Target: Fe2OG dioxygenase domain-containing protein

Target sequence: MQTPAIYLKPDFLPASDELFKRLKKEVIWDERMRARKTASFGVAYDYSQISYAETEMPEFLQVICKDIENELGFLPNNCLLNFYLDGHSSMGFHSDSTDELAEGSGVAIVSLGSLRHIAYRSKEDKNQEYFYPLPAGGLLYMSASIQEEWLHAIPKEPGAGERISLTFRKIVKKA

Starting nanobody, the first baseline, numbered sequentially along the chain: EVQLVESGGGVVQPGGSLRLSCVASRITVSLSQMAWYRQTPGNQRDWLATIVDSGATNYADSVKGRFTVSRDNAKNTVYLQMNSLRPEDTALYYCRDILPDYWGQGTLVTVSS

Predicted structure:
């Protein structure tokens, strides 16, 4: 039975509640998406047909980038934030583009706030679905190759509270 | 059961060289993201180098130019060539398959005069 190739570390960021409160208060959120609020830091990145211009990555995110490098072997230069206001806030099934990802890297997600789940659905066998918890302070890593075989989602989850995800990538712009 | 077995550690003088080996079983190193880490007492494991399935490599700044990761696909083995060794390179060195996250037992490198 094939499962998605992911890495989970639930105790990655120990002071996650403090960071959650800080980001909720201080980030200027982009509200162009209906399902959730967003913000982007670091090198420019396009996601879901929305362009995010380059902006300076704050020192506290740079520290997390170094922790990710030590954990996973690549140094992110972009962080896309998603703010889920409640359990109706969601992300539908999709695959990420890998065109701009540095070779040997993938997508690293640090979760803050309310527990949510990530769902994976096989592109080859749509009856194969897997669910993994995304606890506060946890790290999930998925390799670039997973995007070829799997769709992923953050399903609606009635009763869930506020969540912020920090999605880290190493972006390489093509000339 | 996946096994990663490191070897090649030992005692070496400053400026010397060592080559570490990591023999893998039940995974194929040429299809994996393989990495080397080291750990000193009281500290977390530090990432040093990665070789990915394409053969591309990445290095931590602390070892760039001195350490080289490579592999021999026929022997299912990953290597770390360590040159210009310094006393601060003294550590327990680990091989890792990052996904789905397997670790070896480590091999000790001591750099001392």
């Amino acid at each position: 039975m094939q499962t998605p190739a992911i890495y989970l570390k639930p105790d990655f960021l120990p002071a996650s509640d403090e960071l959650f409160k800080r980001l909720k208060k201080e980030v200027i959120w982009d509200e162009r998406m209906r399902a959730r609020k967003t913000a982007s830091f670091g090198v420019a990145y396009d996601y879901s047909q929305i362009s995010y211009a380059e902006t300076e990555m704050p020192e506290f995110l740079q520290v997390i980038c170094k922790d990710i490098e030590n954990e996973l072997g690549f140094l992110p230069n972009n962080c896309l934030l998603n703010f889920y206001l409640d359990g109706h806030s969601s992300m539908g099934f999709h695959s990420d583009s890998t065109d701009e990802l540095a070779e040997g890297s993938g997508v690293a997600i640090v979760s803050l706030g309310s527990l949510r789940h990530i769902a994976y659905r096989s592109k080859e066998d749509k009856n194969q679905e897997y669910f993994y918890p995304l606890p506060a302070g946890g790290l999930l890593y998925m390799s670039a190759s997973i995007q070829e075989e799997w769709l992923h989602a953050i399903p609606k989850e009635p009763g869930a509270g506020e969540r912020i995800s920090l999605t880290f990538r190493k972006i390489v712009k093509k000339a | 059961e996946v096994q990663l077995v490191e070897s090649g550690g030992g005692v070496v003088q400053p400026g010397g060289s060592l080559r570490l080996s990591c023999v893998a079983s039940r995974i194929t190193v040429s299809l994996s993201q393989m990495a080397w880490y080291r750990q000193t007492p009281g500290n977390q494991r530090d990432w040093l180098a990665t070789i990915v399935d394409s053969g591309a490599t990445n290095y931590a700044d602390s070892v760039k130019g001195r350490f080289t990761v490579s592999r021999d696909n026929a022997k299912n083995t990953v290597y770390l060539q360590m040159n210009s060794l310094r006393p601060e390179d003294t550590a327990l060195y680990y091989c890792r398959d990052i996904l789905p996250d397997y670790w070896g037992q480590g091999t000790l490198v001591t750099v001392s005069s």

Every structure and every binding outcome below is computed, not measured, so read each one as a prediction.

## Candidate 1: Q33N

Q33 sits in CDR1 of the binder. In the baseline its side chain hydrogen-bonds to the backbone of the target's G104. The mutation Q33N keeps the amide group but shortens the side chain that carries it.

The candidate ranks lower than the baseline in the predictions, so the baseline stands. The model gives N33 no placement that can be trusted, so its contacts cannot be read. A likely reason is reach: asparagine is one carbon shorter than glutamine and may fall short of G104.

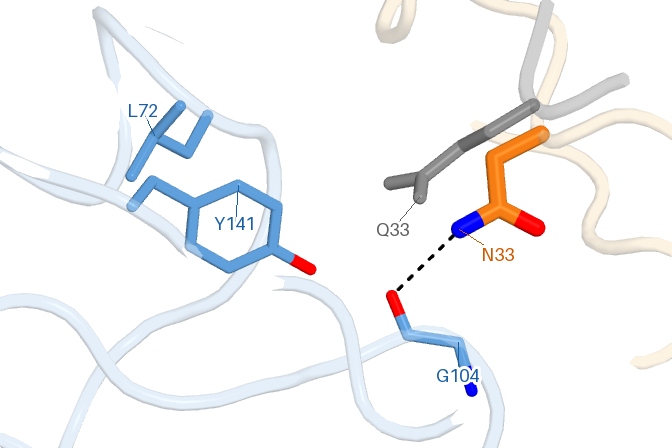
Close-up of Q33N near target residues L72, G104 and Y141, with the old side chain in gray, the new one in orange and the target's residues in blue. Dashes in these pictures mark polar contacts in a single prediction; the description keeps to bonds found in a majority of the models.

## Candidate 2: N58F/I98V

Two mutations arrive together. N58, in CDR2, makes only slight contact with the target's G73 and E103, and N58F replaces its small polar side chain with a large aromatic one. I98, in CDR3, packs against the target's L72, and I98V trims that hydrophobic side chain slightly.

Computed binding goes down by a large margin, and the baseline is kept. Neither new residue has a reliable modelled position. Phenylalanine cannot offer the hydrogen bonds that asparagine can, and valine has less surface to lay against L72. Either change could contribute, and this pair cannot say which matters more.

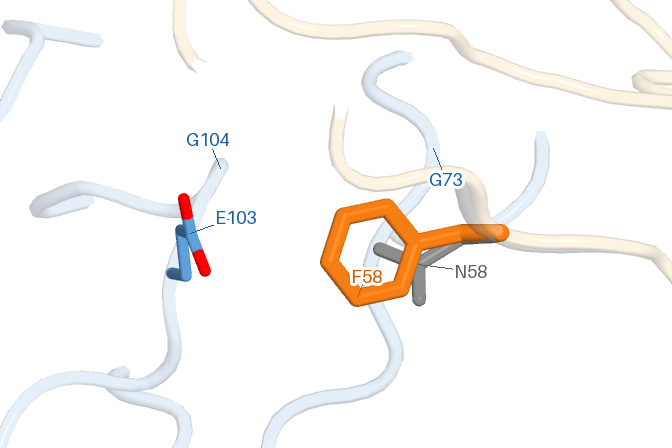
Close-up of N58F laid onto the earlier design's pose, with target residues G73, E103 and G104.

## Candidate 3: L99Q

L99, in CDR3, has the broadest hydrophobic contact in the baseline, packing against the target's A5, I6, Y7, Y141 and S143. L99Q puts a polar side chain of similar length in its place.

The modelled interface comes out about level with the baseline, and the mutation is not carried forward. Q99 still packs on A5, I6 and Y7, and its side chain gains a hydrogen bond to the backbone of I6, but the contacts with Y141 and S143 are gone. Nearby, the binder's R96 picks up a hydrogen bond to Y7 and a salt bridge with E71. The new polar contacts probably offset the lost hydrophobic packing.

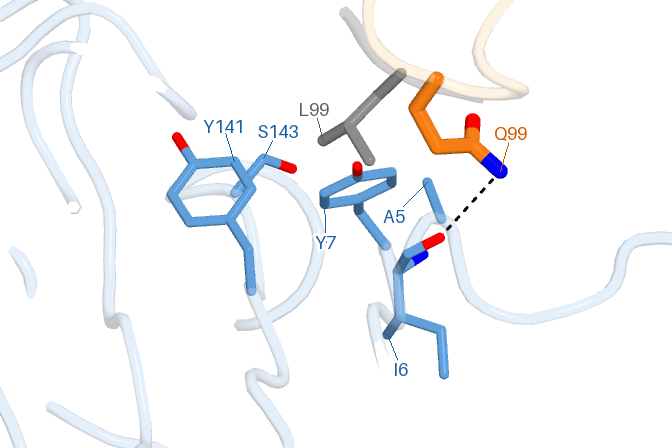
Close-up of L99Q with target residues A5, I6, Y7, Y141 and S143.

## Candidate 4: R96N

R96 is another CDR3 residue. In the baseline, its side chain hydrogen-bonds to the backbone of the target's E71. R96N exchanges a long, positively charged side chain for a short, neutral one.

The predicted interface deteriorates sharply, and the baseline remains in place. N96 has no dependable position in the model. The likely cause is the loss of both length and positive charge beside E71, which is acidic.

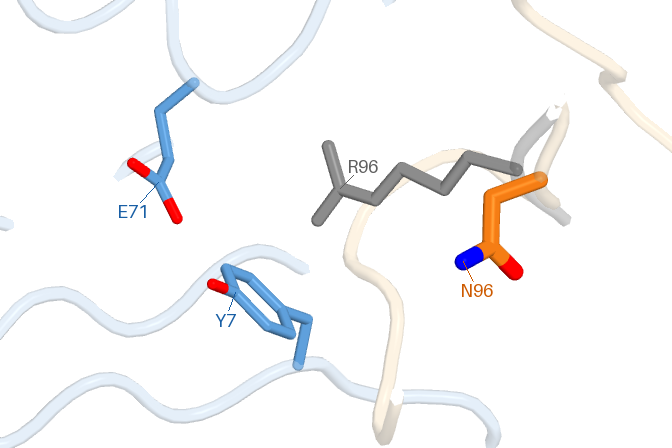
Close-up of R96N laid onto the earlier design's pose, with target residues Y7 and E71.

## Candidate 5: I98F

This mutation returns to I98, the CDR3 residue that packs on the target's L72, this time on its own. I98F keeps the position hydrophobic but introduces a bulky, flat aromatic ring.

The candidate ranks lower in the computation, and the baseline does not change. The model does not place F98 securely enough to list its contacts. Since phenylalanine is still hydrophobic, the trouble is more likely its size and rigidity than its polarity.

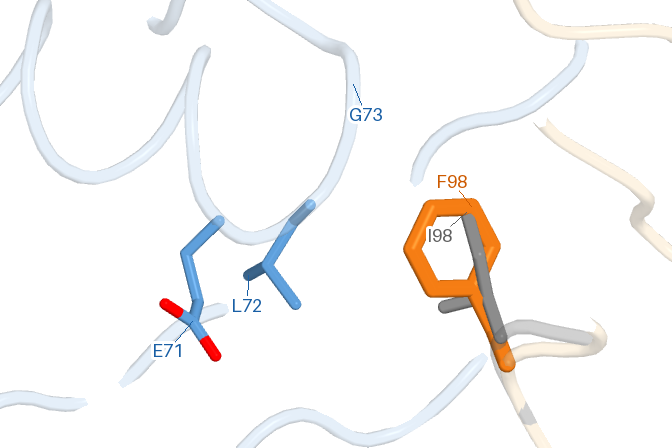
Close-up of I98F with target residues E71, L72 and G73.

## Candidate 6: D101W

D101 lies toward the end of CDR3 and packs against the target's Y7. D101W replaces a small, negatively charged side chain with the largest aromatic one.

Predicted binding drops by a large margin, so the baseline holds. W101 is left without a convincing placement. Tryptophan could in principle stack on a tyrosine, but here its bulk, or the loss of the acid, seems to cost more than any such contact returns.

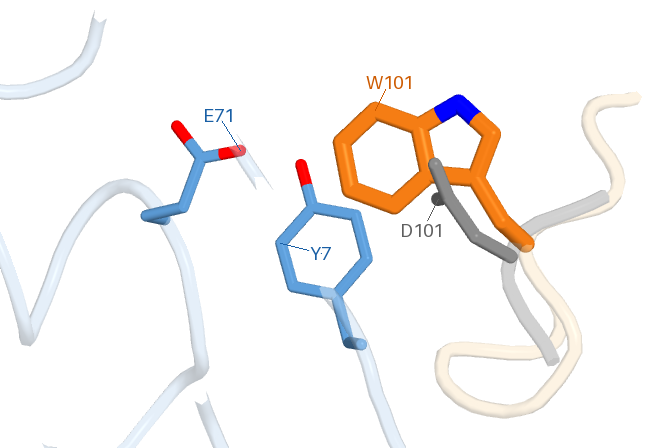
Close-up of D101W with target residues Y7 and E71.

## Candidate 7: A56Q/D101V

Again two mutations are combined. A56, in CDR2, packs on the target's E103, and A56Q gives it a longer, polar side chain. D101 packs on Y7, and D101V makes that position hydrophobic without tryptophan's bulk.

The modelled interface deteriorates, and the baseline stays as it was. Neither Q56 nor V101 settles into a position worth interpreting. Valine removes the charge at 101 just as tryptophan does, which may matter, but the pairing with A56Q leaves the blame undivided.

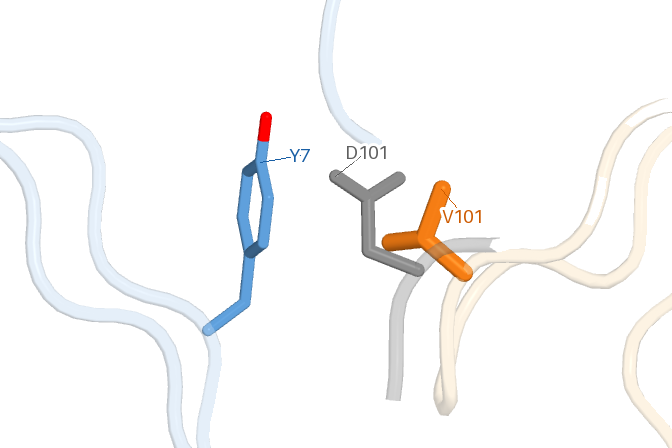
Close-up of D101V with target residue Y7.

## Candidate 8: D101L

Here position 101 changes alone. D101, still packing on the target's Y7 in the baseline, becomes leucine, a mid-sized hydrophobic residue without charge.

The candidate ranks far lower in the predictions, and the baseline is retained. No trustworthy contacts can be read for L101. Leucine is much smaller than tryptophan, so bulk alone is a poor explanation for both results. What the two share is the loss of a polar, charged side chain, though the baseline's contact with Y7 does not show why the acid would be needed.

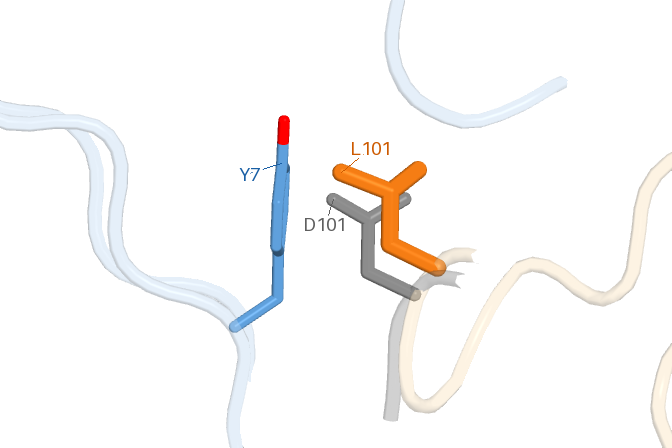
Close-up of D101L with target residue Y7.

## Candidate 9: S54D

S54, in CDR2, hydrogen-bonds to the target's E103. S54D swaps its small, neutral hydroxyl side chain for a negatively charged one.

Computed binding goes down steeply, leaving the baseline in force. D54 has no well-supported pose. Charge offers a plain explanation: aspartate and E103 are both acidic, so they would be expected to repel each other where serine could form a hydrogen bond.

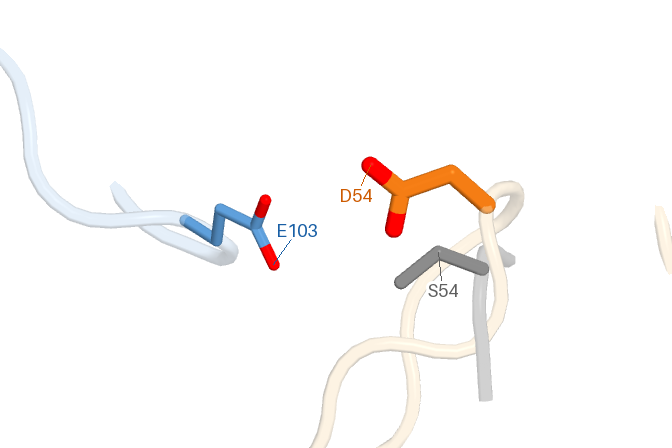
Close-up of S54D with target residue E103.

## Candidate 10: T50I/A56R

Both mutations are in CDR2. T50 only grazes the target's G73, and T50I makes it more hydrophobic. A56 packs on E103, and A56R introduces a long, positively charged side chain beside that acidic residue.

The predictions put this candidate roughly level with the baseline, and neither mutation is carried forward. I50 makes slight contact with L72 as well as G73. R56 keeps its packing on E103 and adds a side-chain hydrogen bond to that residue's backbone, while the binder's S54 now packs on E103 too. Opposite charges should suit each other here, yet the extra contacts bring no overall gain, and the contacts do not explain why.

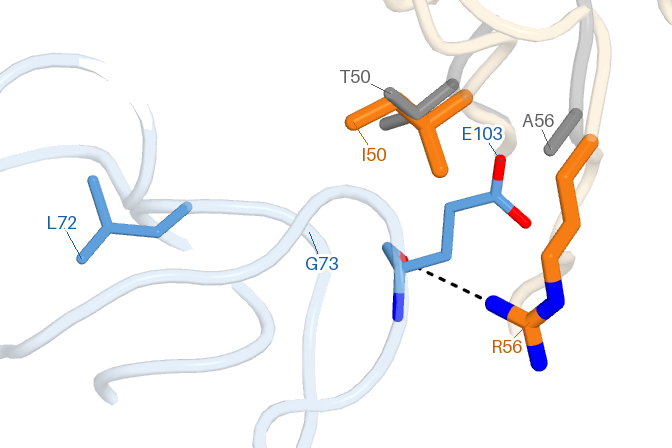
Close-up of A56R and T50I with target residues L72, G73 and E103.

## Candidate 11: T50S/I98M

T50S trims the CDR2 residue that lightly touches the target's G73, keeping its hydroxyl. I98M changes the CDR3 residue that packs on L72, replacing a branched hydrophobic side chain with a longer, more flexible one.

The modelled interface improves, and both mutations enter the new baseline. S50 still just touches G73. M98 packs on L72 and now on Y141 as well, while L99 gives up its contact with S143. Methionine's flexibility may help it fit against both residues, but the two mutations are never separated, so the gain belongs to the pair.

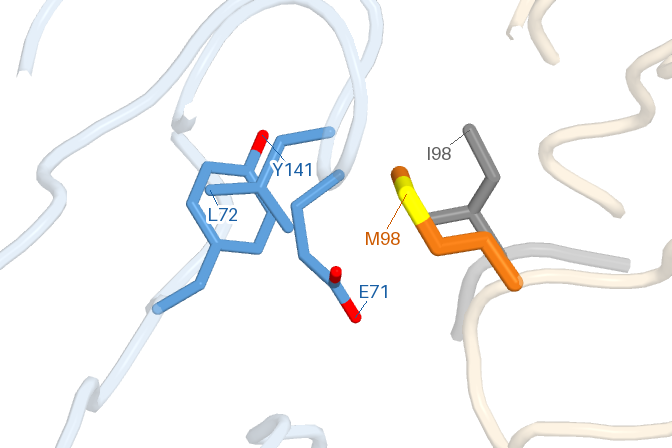
Close-up of I98M with target residues E71, L72 and Y141.

## Candidate 12: L31E

L31 is in CDR1 and has no lasting contact with the target. L31E replaces a hydrophobic side chain with a negatively charged one.

The candidate ranks higher in the computation, and E31 joins the baseline. Like the leucine before it, E31 makes no steady contact with the target. The benefit is therefore not explained by any contact at this position.

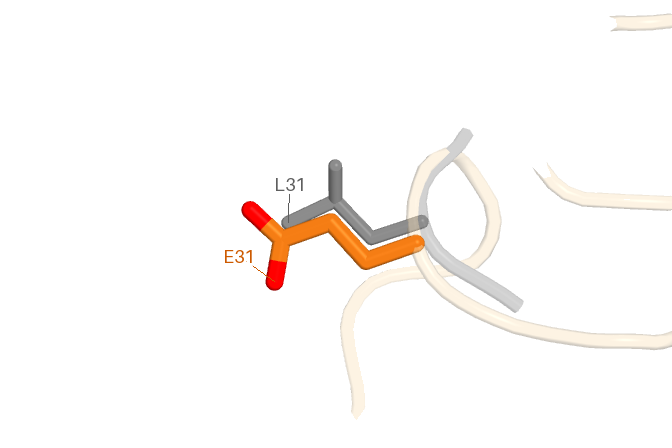
Close-up of L31E, where no target residue is close enough to be drawn.

## Candidate 13: N58S

In the current baseline, N58 lightly touches the target's G73, E103 and G104. N58S leaves a polar residue in CDR2 but shortens it and removes the amide.

The predicted interface deteriorates badly, and the baseline keeps its asparagine. S58 retains only the slight touch on G73. R96 also loses its hydrogen bond to Y7 and its salt bridge with E71. Serine is probably too short to replace asparagine here, although the contacts do not show how the change reaches R96.

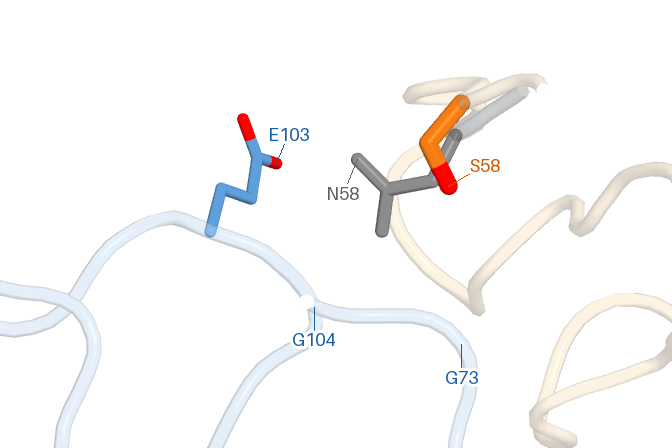
Close-up of N58S with target residues G73, E103 and G104.

## Candidate 14: N58Y

The same asparagine, with its light contacts to G73, E103 and G104, now becomes tyrosine. N58Y supplies a hydroxyl group on a large aromatic side chain.

Computed binding again falls far below the baseline, which is unchanged. The model offers no firm position for Y58. A polar group alone does not seem to be enough, and the ring is probably too bulky for a place that asparagine fills.

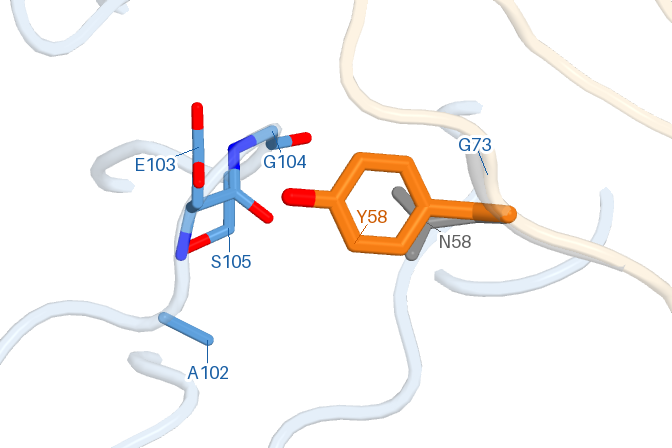
Close-up of N58Y laid onto the earlier design's pose, with target residues G73, A102, E103, G104 and S105.

## Candidate 15: P100Q

P100 sits in CDR3 between L99 and D101 and has no steady contact with the target. P100Q replaces a rigid, ring-closed residue with a flexible, polar one.

The candidate ranks far higher in the predictions, and Q100 is carried into the baseline. Q100 makes no steady contact either, and L99 even loses its packing on I6 and Y7. Contacts therefore do not account for the gain. Freeing the loop from proline's constraint is one possible reason.

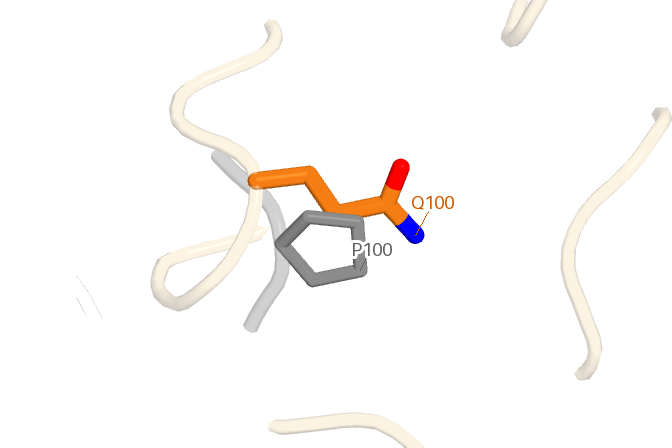
Close-up of P100Q, where no target residue is close enough to be drawn.

## The design that results

The overall best is the baseline carrying L31E, T50S, I98M and P100Q, and its predicted interface is far better than that of the starting nanobody.

Final sequence: EVQLVESGGGVVQPGGSLRLSCVASRITVSESQMAWYRQTPGNQRDWLASIVDSGATNYADSVKGRFTVSRDNAKNTVYLQMNSLRPEDTALYYCRDMLQDYWGQGTLVTVSS

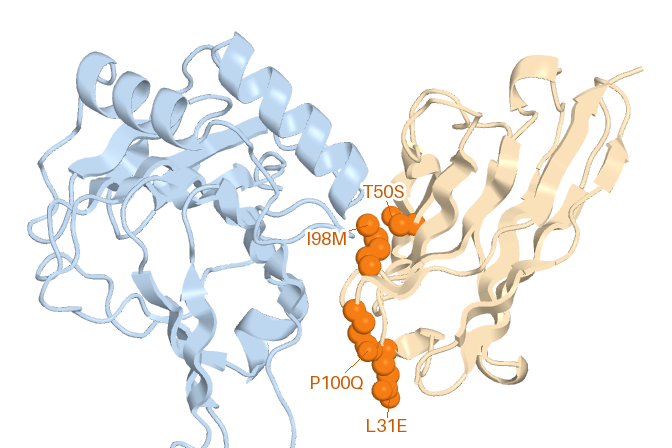
The whole final complex, with the target in pale blue, the binder in pale orange and the side chains that differ from the start shown as orange spheres.

## What this target wants from a binder

The predictions favor a long, positively charged residue at 96. In the final model, R96 forms a salt bridge with the target's E71 and hydrogen bonds to Y7 and to the backbone of E71, and the short, neutral asparagine fares far worse. They also favor asparagine at 58, where its side chain hydrogen-bonds to the backbone of G104. Serine and tyrosine each do far worse there, as does phenylalanine when paired with I98V.

Position 98 calls for a hydrophobic side chain against L72. Methionine looks promising, though its gain came alongside T50S, while phenylalanine is disfavored. Position 99 is more tolerant: leucine packs on A5 and Y141 in the final model, and glutamine held level in the starting design.

Near the acidic E103, avoid adding an acid at 54. Arginine at 56 was neutral together with T50I, so its own value is open. Keep Q33, since shortening it is unfavorable, and keep D101. Hydrophobic replacements at 101 all lower the prediction, one of them alongside A56Q, even though the aspartate sits near the like-charged E71.

The framework residues Y37, R45 and W47 hold N70 and its neighbors throughout and were never varied, so their importance is inferred from contacts alone. Finally, look beyond the contact surface: L31E and P100Q both help in the computation without touching the target steadily.